A Nanobody Against the Needle Protein Hcp: Edits at the Interface

In the strands of the target surface considered here sat a phenylalanine, grouped with other aromatic and aliphatic side chains, and a nanobody loop reached into that group. The target was Hcp from Gilvibacter, the protein whose stacked rings form the tube of the bacterial type VI secretion system. The binder was a nanobody (VHH) of 114 residues, numbered sequentially along the chain. Both the structures and the outcomes below were computed by a model that scored the interface; none was measured.

Target, Hcp: MFGQDMPADSVKFPDDFFGRYTGMLTIDNGSNVQEIEMSFELSVTDTLGVYNYVLGYQGQAPREYLLKTVDAVKGLYQVDEQNDIVLDARLVGQTLISIFEVQGNLITTREEFFTDGRMIFEITMVQTDKPEISGGTSEEIPEVKSYPVRVVQRAYLTRRD

Starting nanobody: QVQLQESGGGLVQAGGSLRLSCAASGSIISKLIMGWYRQAPGKQREFVAISNPKRTEYAGSVKGRFTISRDNAKNTVYLQMNSLEPEDTAVYYCNVGITFLSYWGQGTQVTVSA

Predicted structure:
Amino acid sequence: MFGQDMPADSVKFPDDFFGRYTGMLTIDNGSNVQEIEMSFELSVTDTLGVYNYVLGYQGQAPREYLLKTVDAVKGLYQVDEQNDIVLDARLVGQTLISIFEVQGNLITTREEFFTDGRMIFEITMVQTDKPEISGGTSEEIPEVKSYPVRVVQRAYLTRRD
Amino acid sequence: QVQLQESGGGLVQAGGSLRLSCAASGSIISKLIMGWYRQAPGKQREFVAISNPKRTEYAGSVKGRFTISRDNAKNTVYLQMNSLEPEDTAVYYCNVGITFLSYWGQGTQVTVSA
């Protein structure tokens, strides 16, 4: 007879991270660095497993998307932009990650949540038609496509209580 | 790549009307969040109106005077501006949001004389 110990600091996504986070978004395109105000919100809807996922960029109307649960055990979600665009997302630990291509841009988004009310929002972007190719010089050296990073966006956001 | 071209700006007397157009390249603007923004000299760009498939929203300062609409067959969004006042003077920009990206037009000048 012995009970199973529960993890001391187990978290429930997205429940433990609901709220509105604000901060400054840094946009670095390799030639220039800009900062704009940014907000991010997660909150409940009337539908189980479906949550508000709202992006706010300085001076723009908010982008009201949905975060939909696909398989919580496997960490599988979707961001539904409510315009026929649906982005697959995977939760690994406390980081929600998506990779998608739109109009020749391959984009990775990361939202890393912390139990103290912080989050890190990050986007990287490369151009899919402009890899640098190397290797492929023998059967022992495979061909590699390397994609130079064109833009990085990063924000350190804090939940408002 | 989405490209946006605004037109229809100009000089108009207070109380007059103008209709702005934003023509978009590409085939599916009917499902995107499209908006109008404006920037007066020395000020930050500010929200004017948005349209998405489900609703429209307006800045309080333009409610009842401005109307956003779409012509999906022409891939064009319009801003009908009535009862114009000198404080409406600005460069007006069209914007579309796709995923985590924003595309902006070059802008069209609206000048409202007293």
């Amino acid at each position: 007879m012995f009970g199973q110990d529960m993890p001391a600091d187990s978290v429930k996504f997205p429940d433990d991270f609901f709220g509105r986070y604000t901060g400054m978004l840094t946009i670095d395109n390799g030639s220039n660095v800009q900062e704009i105000e940014m907000s991010f919100e997660l909150s409940v809807t009337d539908t189980l497993g479906v949550y508000n996922y709202v992006l706010g960029y300085q001076g723009q109307a908010p982008r009201e998307y949905l975060l939909k649960t696909v398989d919580a055990v496997k960490g599988l979600y979707q961001v539904d932009e409510q315009n026929d665009i649906v982005l697959d997302a995977r939760l690994v630990g406390q980081t929600l990650i998506s990779i998608f291509e739109v109009q020749g841009n391959l984009i990775t988004t990361r939202e890393e949540f912390f139990t103290d009310g912080r989050m890190i929002f990050e986007i990287t972007m490369v151009q899919t038609d402009k890899p640098e190719i190397s290797g492929g010089t023998s059967e022992e050296i495979p061909e590699v496509k390397s994609y130079p990073v064109r833009v990085v966006q990063r924000a350190y956001l804090t939940r408002r209580d | 790549q989405v490209q946006l071209q605004e037109s229809g700006g100009g000089l108009v007397q207070a109380g007059g009307s103008l209709r702005l157009s934003c023509a978009a390249s590409g085939s599916i603007i009917s499902k995107l969040i499209m908006g109008w923004y404006r920037q007066a000299p020395g000020k930050q760009r500010e929200f004017v109106a948005i349209s998405n498939p489900k609703r429209t929203e307006y800045a309080g300062s333009v409610k009842g005077r401005f109307t956003i609409s779409r012509d999906n067959a022409k891939n064009t969004v319009y801003l009908q501006m009535n009862s114009l006042e000198p404080e409406d003077t600005a460069v007006y920009y069209c914007n579309v949001g796709i995923t985590f990206l924003s595309y902006w037009g070059q802008g069209t000048q609206v000048t409202v004389s007293a």

The phenylalanine was the target's F100. In the starting design it was met by a binder residue of the same name and number, F100 in CDR3, which also packed against the target's Y53, L55, T109, F121 and I123. Next to it, the binder's L101 lay on I107 and M125, while T99 made backbone hydrogen bonds to R63, Y65 and E81. At the edges, the binder's K31 in CDR1 formed a salt bridge with D84, and R55 in CDR2 formed one with E64. Each trial edited the best design so far, called the parent.

Trial 1 combined two CDR3 edits, I98L and F100K. The pair scored below the parent, which was kept. I98 had touched the target only lightly, and L98 packed on V102. K100 gained a salt bridge with the target's E111 and hydrogen bonds to Y53 and T109, but lost the packing on F100, F121 and I123. The pose also shifted, and K31 lost its salt bridge with D84. A likely reason is that a charged chain was a poor substitute for an aromatic ring among greasy neighbours.

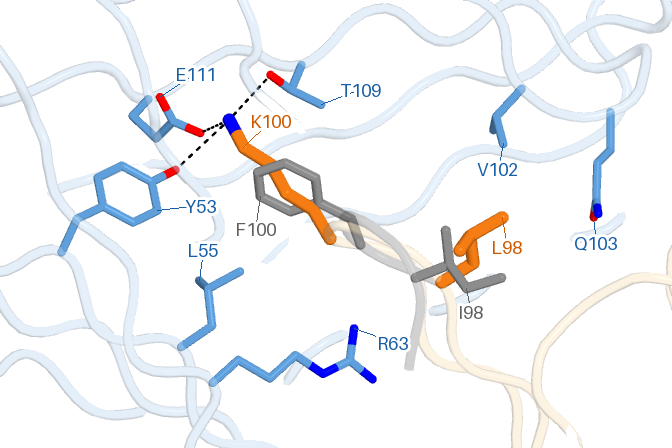
Close-up of F100K and I98L, with the old side chains in gray, the new ones in orange and target residues including Y53, T109, E111 and V102 in blue. Here and below, any dashes link polar atoms that lie close in one sampled model; only those that persist from model to model count as bonds in the text.

Trial 2 made I98F and T99S, again in CDR3. The modelled interface improved, and both edits were carried into the new parent. F98 packed on the target's V102 and Q103, where I98 had made only light contact. S99 kept backbone hydrogen bonds to Y65 and E81, lost the one to R63, and added a side-chain hydrogen bond to E81. The larger aromatic surface at 98 probably helped, although the two edits were not separated.

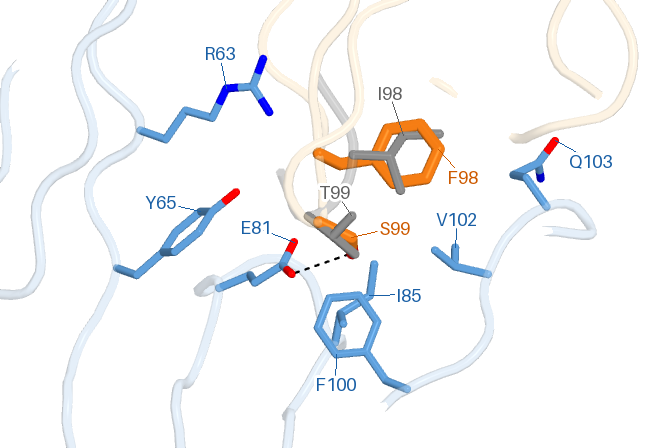
Close-up of T99S and I98F, with target residues including R63, Y65, E81, V102 and Q103.

Trial 3 brought together K31L and L32A in CDR1 and F100E in CDR3. Computed binding went down sharply, and the parent stayed. In the parent, K31 paired with the target's D84, L32 packed on N83, and F100 filled the greasy cluster, now touching L87 as well. The model gave no dependable placement for the edited complex, so its new contacts could not be read. Losing a positive charge near D84 and placing a negative one among hydrophobic side chains would both be expected to hurt.

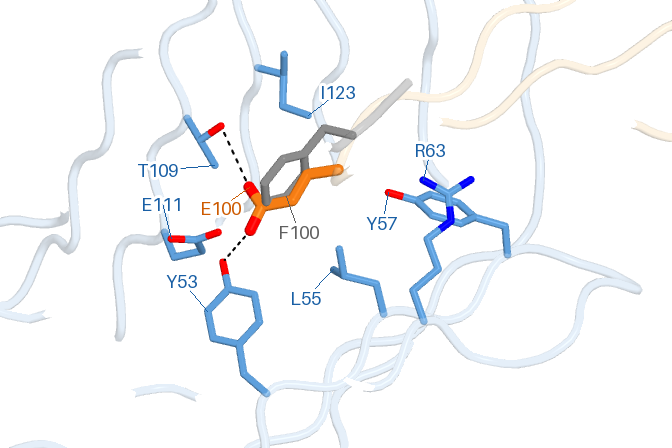
Close-up of F100E, with target residues including Y53, L55, T109, E111 and I123.

Trial 4 paired P53A in CDR2 with S102D in CDR3. This version was predicted to weaken binding, and the parent was retained. Position 53 had no steady contact with the target before or after. S102 had hydrogen bonds to the target's Q60 and R63; D102 kept the first and turned the second into a salt bridge. On paper that looks like a gain, so the contacts do not explain the result.

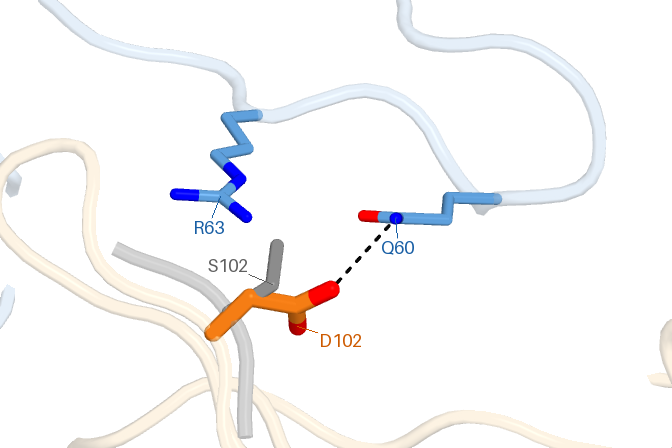
Close-up of S102D, with target residues Q60 and R63.

Trial 5 joined I33G in CDR1 to F98I and S99D in CDR3. The modelled interaction became much weaker, leaving the parent in place. G33 gave up the light contacts I33 had made with A61, P62 and R63, and I98 lost the firm packing of F98 on V102 and Q103. D99 kept its backbone hydrogen bonds to Y65 and E81 and gained one to R63, but its negative charge now lay close to that of E81. That repulsion is a plausible contributor, though three edits changed together.

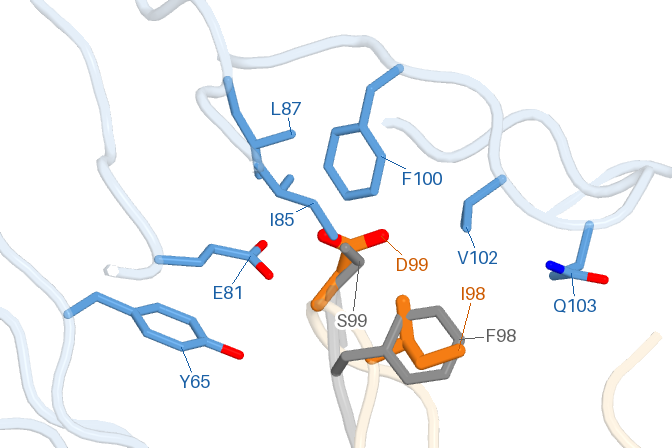
Close-up of S99D and F98I, with target residues including Y65, E81, F100, V102 and Q103.

Trial 6 tested L101F with Y103D, both in CDR3. The design scored far below the parent, which was not replaced. L101 had packed on the target's V102, Q103, I107 and M125, and Y103 on Q103. After a shift in pose, F101 kept only M125 of these and turned to V151 and Q153, while D103 made slight contacts at most. Backbone hydrogen bonds from Q1 and V2 to Q103 also disappeared. The bulkier ring at 101 may not have suited the space leucine had occupied.

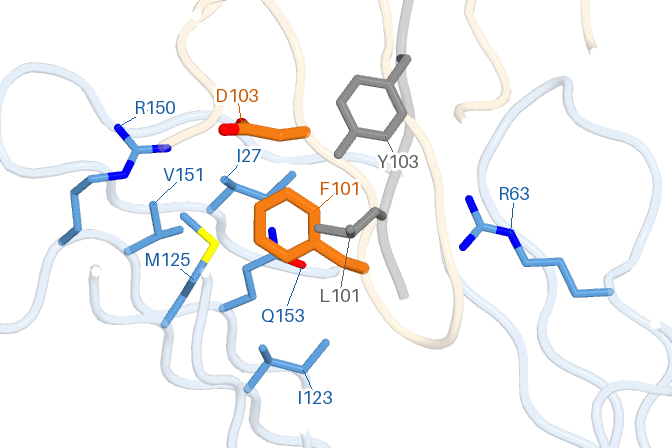
Close-up of L101F and Y103D, with target residues including R63, M125, V151 and Q153.

Trial 7 carried K54H in CDR2 and F98L in CDR3. Computed binding went down, and the parent remained. H54 brushed the target's Q82 much as K54 had. L98 still packed on V102 and Q103, but V2 lost its backbone hydrogen bond to Q103 and L32 its packing on N83. Leucine offers less surface than phenylalanine and no ring, which may account for part of the loss.

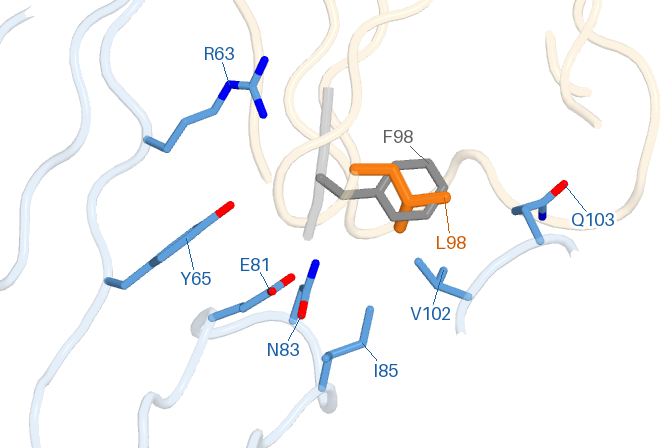
Close-up of F98L, with target residues including R63, E81, V102 and Q103.

Trial 8 introduced K31S and I33V in CDR1 and L101Q in CDR3. The modelled interface deteriorated, so the parent was kept. S31 still packed on the target's N83 but lost the salt bridge with D84, and V33 made no steady contact. Q101 held the backbone hydrogen bond to R63 and the packing on I107, but not that on V102, Q103 or M125. A polar side chain was probably less at ease than leucine beside such residues.

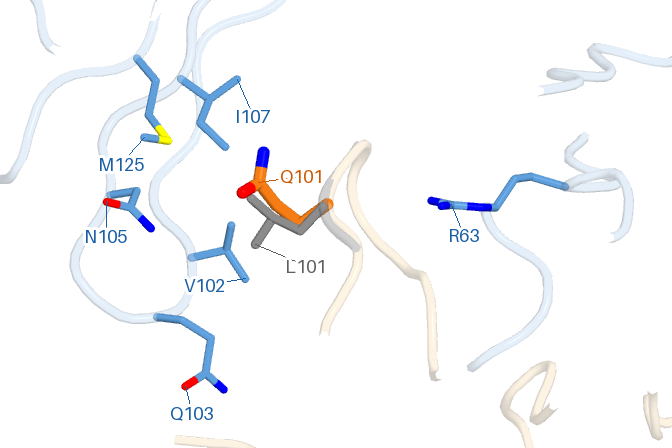
Close-up of L101Q, with target residues including R63, V102, I107 and M125.

Trial 9 put G97R next to F98L in CDR3. The pair was predicted to weaken binding severely, and the parent stood. G97 had only grazed the target's R63. R97 packed on it and made side-chain hydrogen bonds to the backbone of A61 and P62, yet this set two positive charges close together. L98 kept its packing on V102 and Q103, while Q1 and V2 lost their hydrogen bonds to Q103. Repulsion between the arginines is a reasonable suspect.

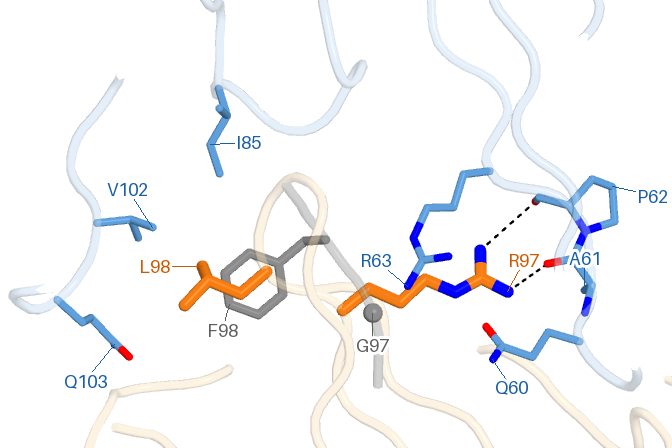
Close-up of F98L and G97R, with target residues including A61, P62, R63, V102 and Q103.

Trial 10 changed I50V in CDR2 and L101Y in CDR3. The result scored far below the parent, which was carried on. V50 packed on the target's A61 just as I50 had. Y101 kept its backbone hydrogen bond to R63 and its packing on M125, but lost V102, Q103 and I107. The larger, partly polar side chain seems to have been a poor replacement for leucine.

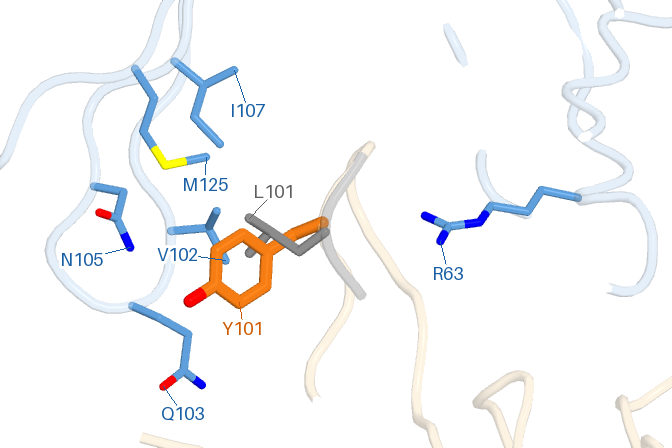
Close-up of L101Y, with target residues including R63, V102, Q103, I107 and M125.

Trial 11 made F100L and S102N, both in CDR3. The modelled interaction grew much weaker, and the parent was unchanged. The parent's F100 packed across the aromatic cluster, and S102 hydrogen-bonded to Q60 and R63. No reliable arrangement emerged for the edited pair. Leucine is greasy but lacks a ring, which may matter beside the target's Y53, F100 and F121.

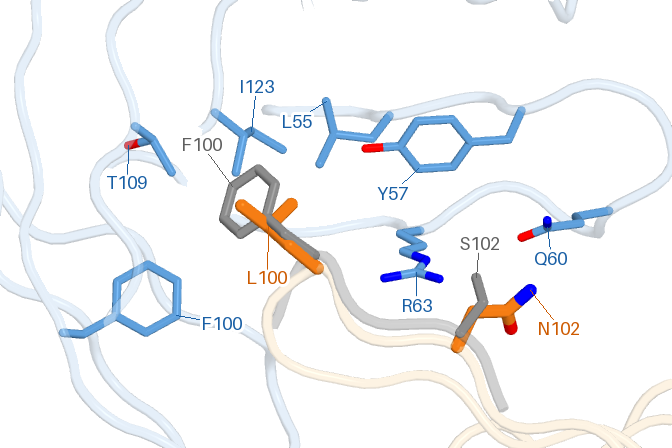
Close-up of F100L and S102N, with target residues including L55, Q60, R63, F100 and I123.

Trial 12 altered three neighbours in CDR3: F98M, S99K and F100K. Computed binding dropped steeply, and the parent was retained. The edits replaced the ring on V102 and Q103, the serine bonded to E81, and the ring in the cluster. The model could not settle the complex. Lysine at 99 might have been drawn to E81, but a second one at 100 put charge among hydrophobic residues, as in trial 1.

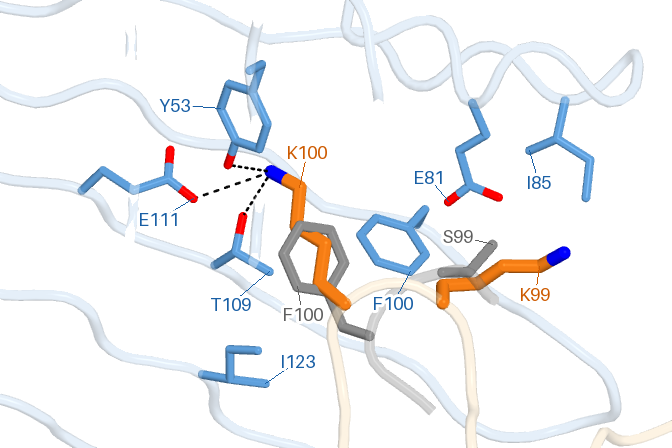
Close-up of F100K and S99K, with target residues including Y53, E81, F100, T109 and E111.

Trial 13 set I33T in CDR1 beside F98Y and S99Q in CDR3. The modelled interface deteriorated greatly, and the parent held its place. F100 was untouched this time, yet the complex again had no trustworthy placement. Tyrosine at 98 kept a ring, and glutamine at 99 could still hydrogen-bond, so chemistry alone does not identify the culprit; glutamine's greater size is one possibility.

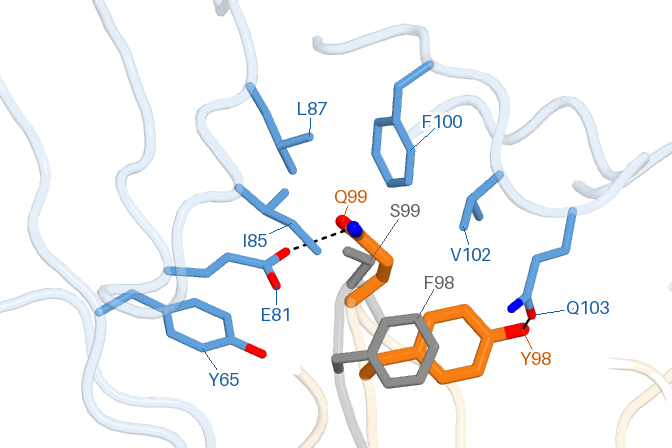
Close-up of S99Q and F98Y, with target residues including Y65, E81, V102 and Q103.

Trial 14 combined S99R and F100I in CDR3. It scored far below the parent, which stayed. Serine's hydrogen bonds to Y65 and E81 and phenylalanine's broad packing were both put at stake, and the new contacts could not be determined with confidence. Isoleucine is hydrophobic but has no aromatic ring, which again may have counted against it.

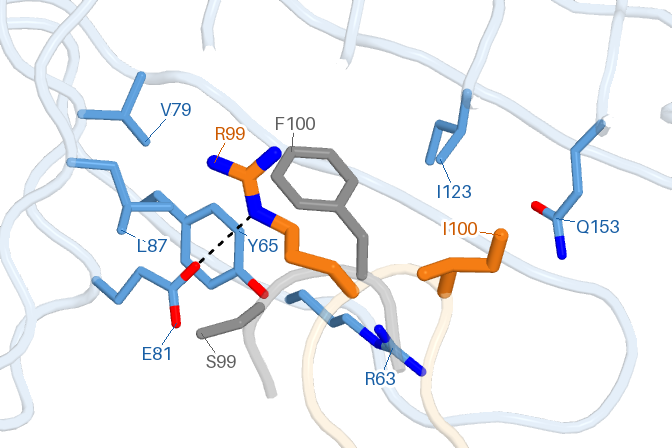
Close-up of F100I and S99R, with target residues including R63, Y65, E81, L87 and I123.

Trial 15 consisted of S99T and F100L in CDR3. Binding was predicted to weaken greatly, and the parent remained. Threonine had occupied position 99 in the starting design, where it made backbone hydrogen bonds to R63, Y65 and E81. The model found no dependable pose here, so suspicion falls more on the lost ring at 100, without proof.

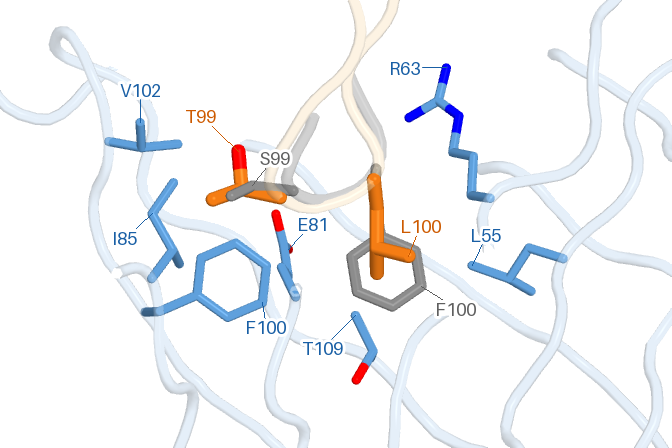
Close-up of F100L and S99T, with target residues including L55, E81, F100, V102 and T109.

Trial 16 united I33Q in CDR1, K54L in CDR2 and F100Y in CDR3. The modelled interaction became far stronger, and all three edits entered the new parent. Q33 gained a side-chain hydrogen bond to the backbone of P62, and L54 packed on Q82, which K54 had only skimmed. Y100 kept every packing contact of F100 and added a hydrogen bond to Y53. Keeping the ring while adding a polar group probably helped, but the three contributions were not separated.

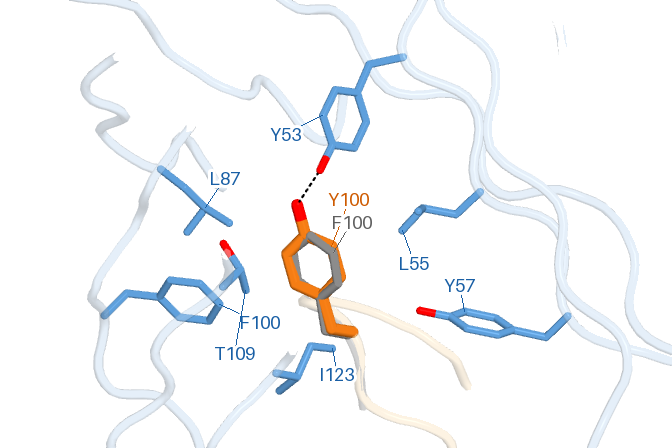
Close-up of F100Y, with target residues including Y53, L55, L87, F100, T109 and I123.

This last parent was the best design overall, predicted to bind far more strongly than the starting nanobody, with a confidently modelled interface.

Final nanobody: QVQLQESGGGLVQAGGSLRLSCAASGSIISKLQMGWYRQAPGKQREFVAISNPLRTEYAGSVKGRFTISRDNAKNTVYLQMNSLEPEDTAVYYCNVGFSYLSYWGQGTQVTVSA

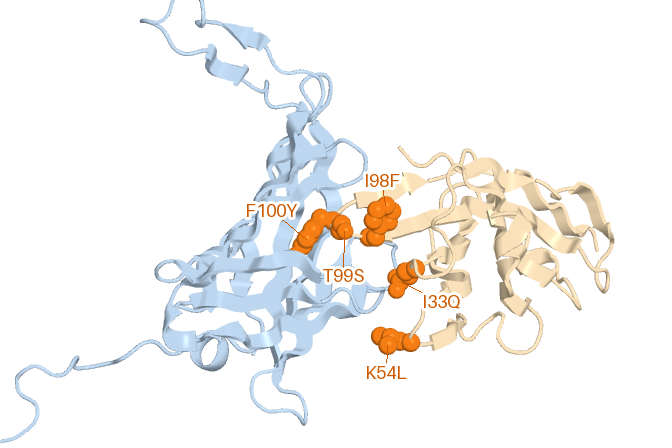
The whole final complex, with the target in pale blue, the binder in pale orange and the side chains that differ from the start as orange spheres.

Taken together, the predictions favored a binder that filled the cluster around the target's Y53, L55, F100, F121 and I123 with an aromatic side chain at position 100. Tyrosine was in the best design and phenylalanine in its predecessors; lysine, glutamate, leucine and isoleucine appeared only in trials that lost, always with other edits. Position 101 favored leucine, lying near I107 and M125, over phenylalanine, tyrosine or glutamine. Position 98 favored phenylalanine against V102 and Q103. At 99, small serine bonded to Y65 and E81 served best; threonine was workable in the starting design, while aspartate risked repulsion from E81. Serine at 102, bonded to R63, was kept over aspartate and asparagine, for reasons that remained unclear. Around the rim, the predictions favored lysine at 31 to pair with D84, arginine at 55 to pair with E64, and, more tentatively, glutamine at 33 and leucine at 54. They advised against placing positive charge at 97, near R63. Since nearly every lesson came from edits made together, each is best treated as a lead to be tested singly.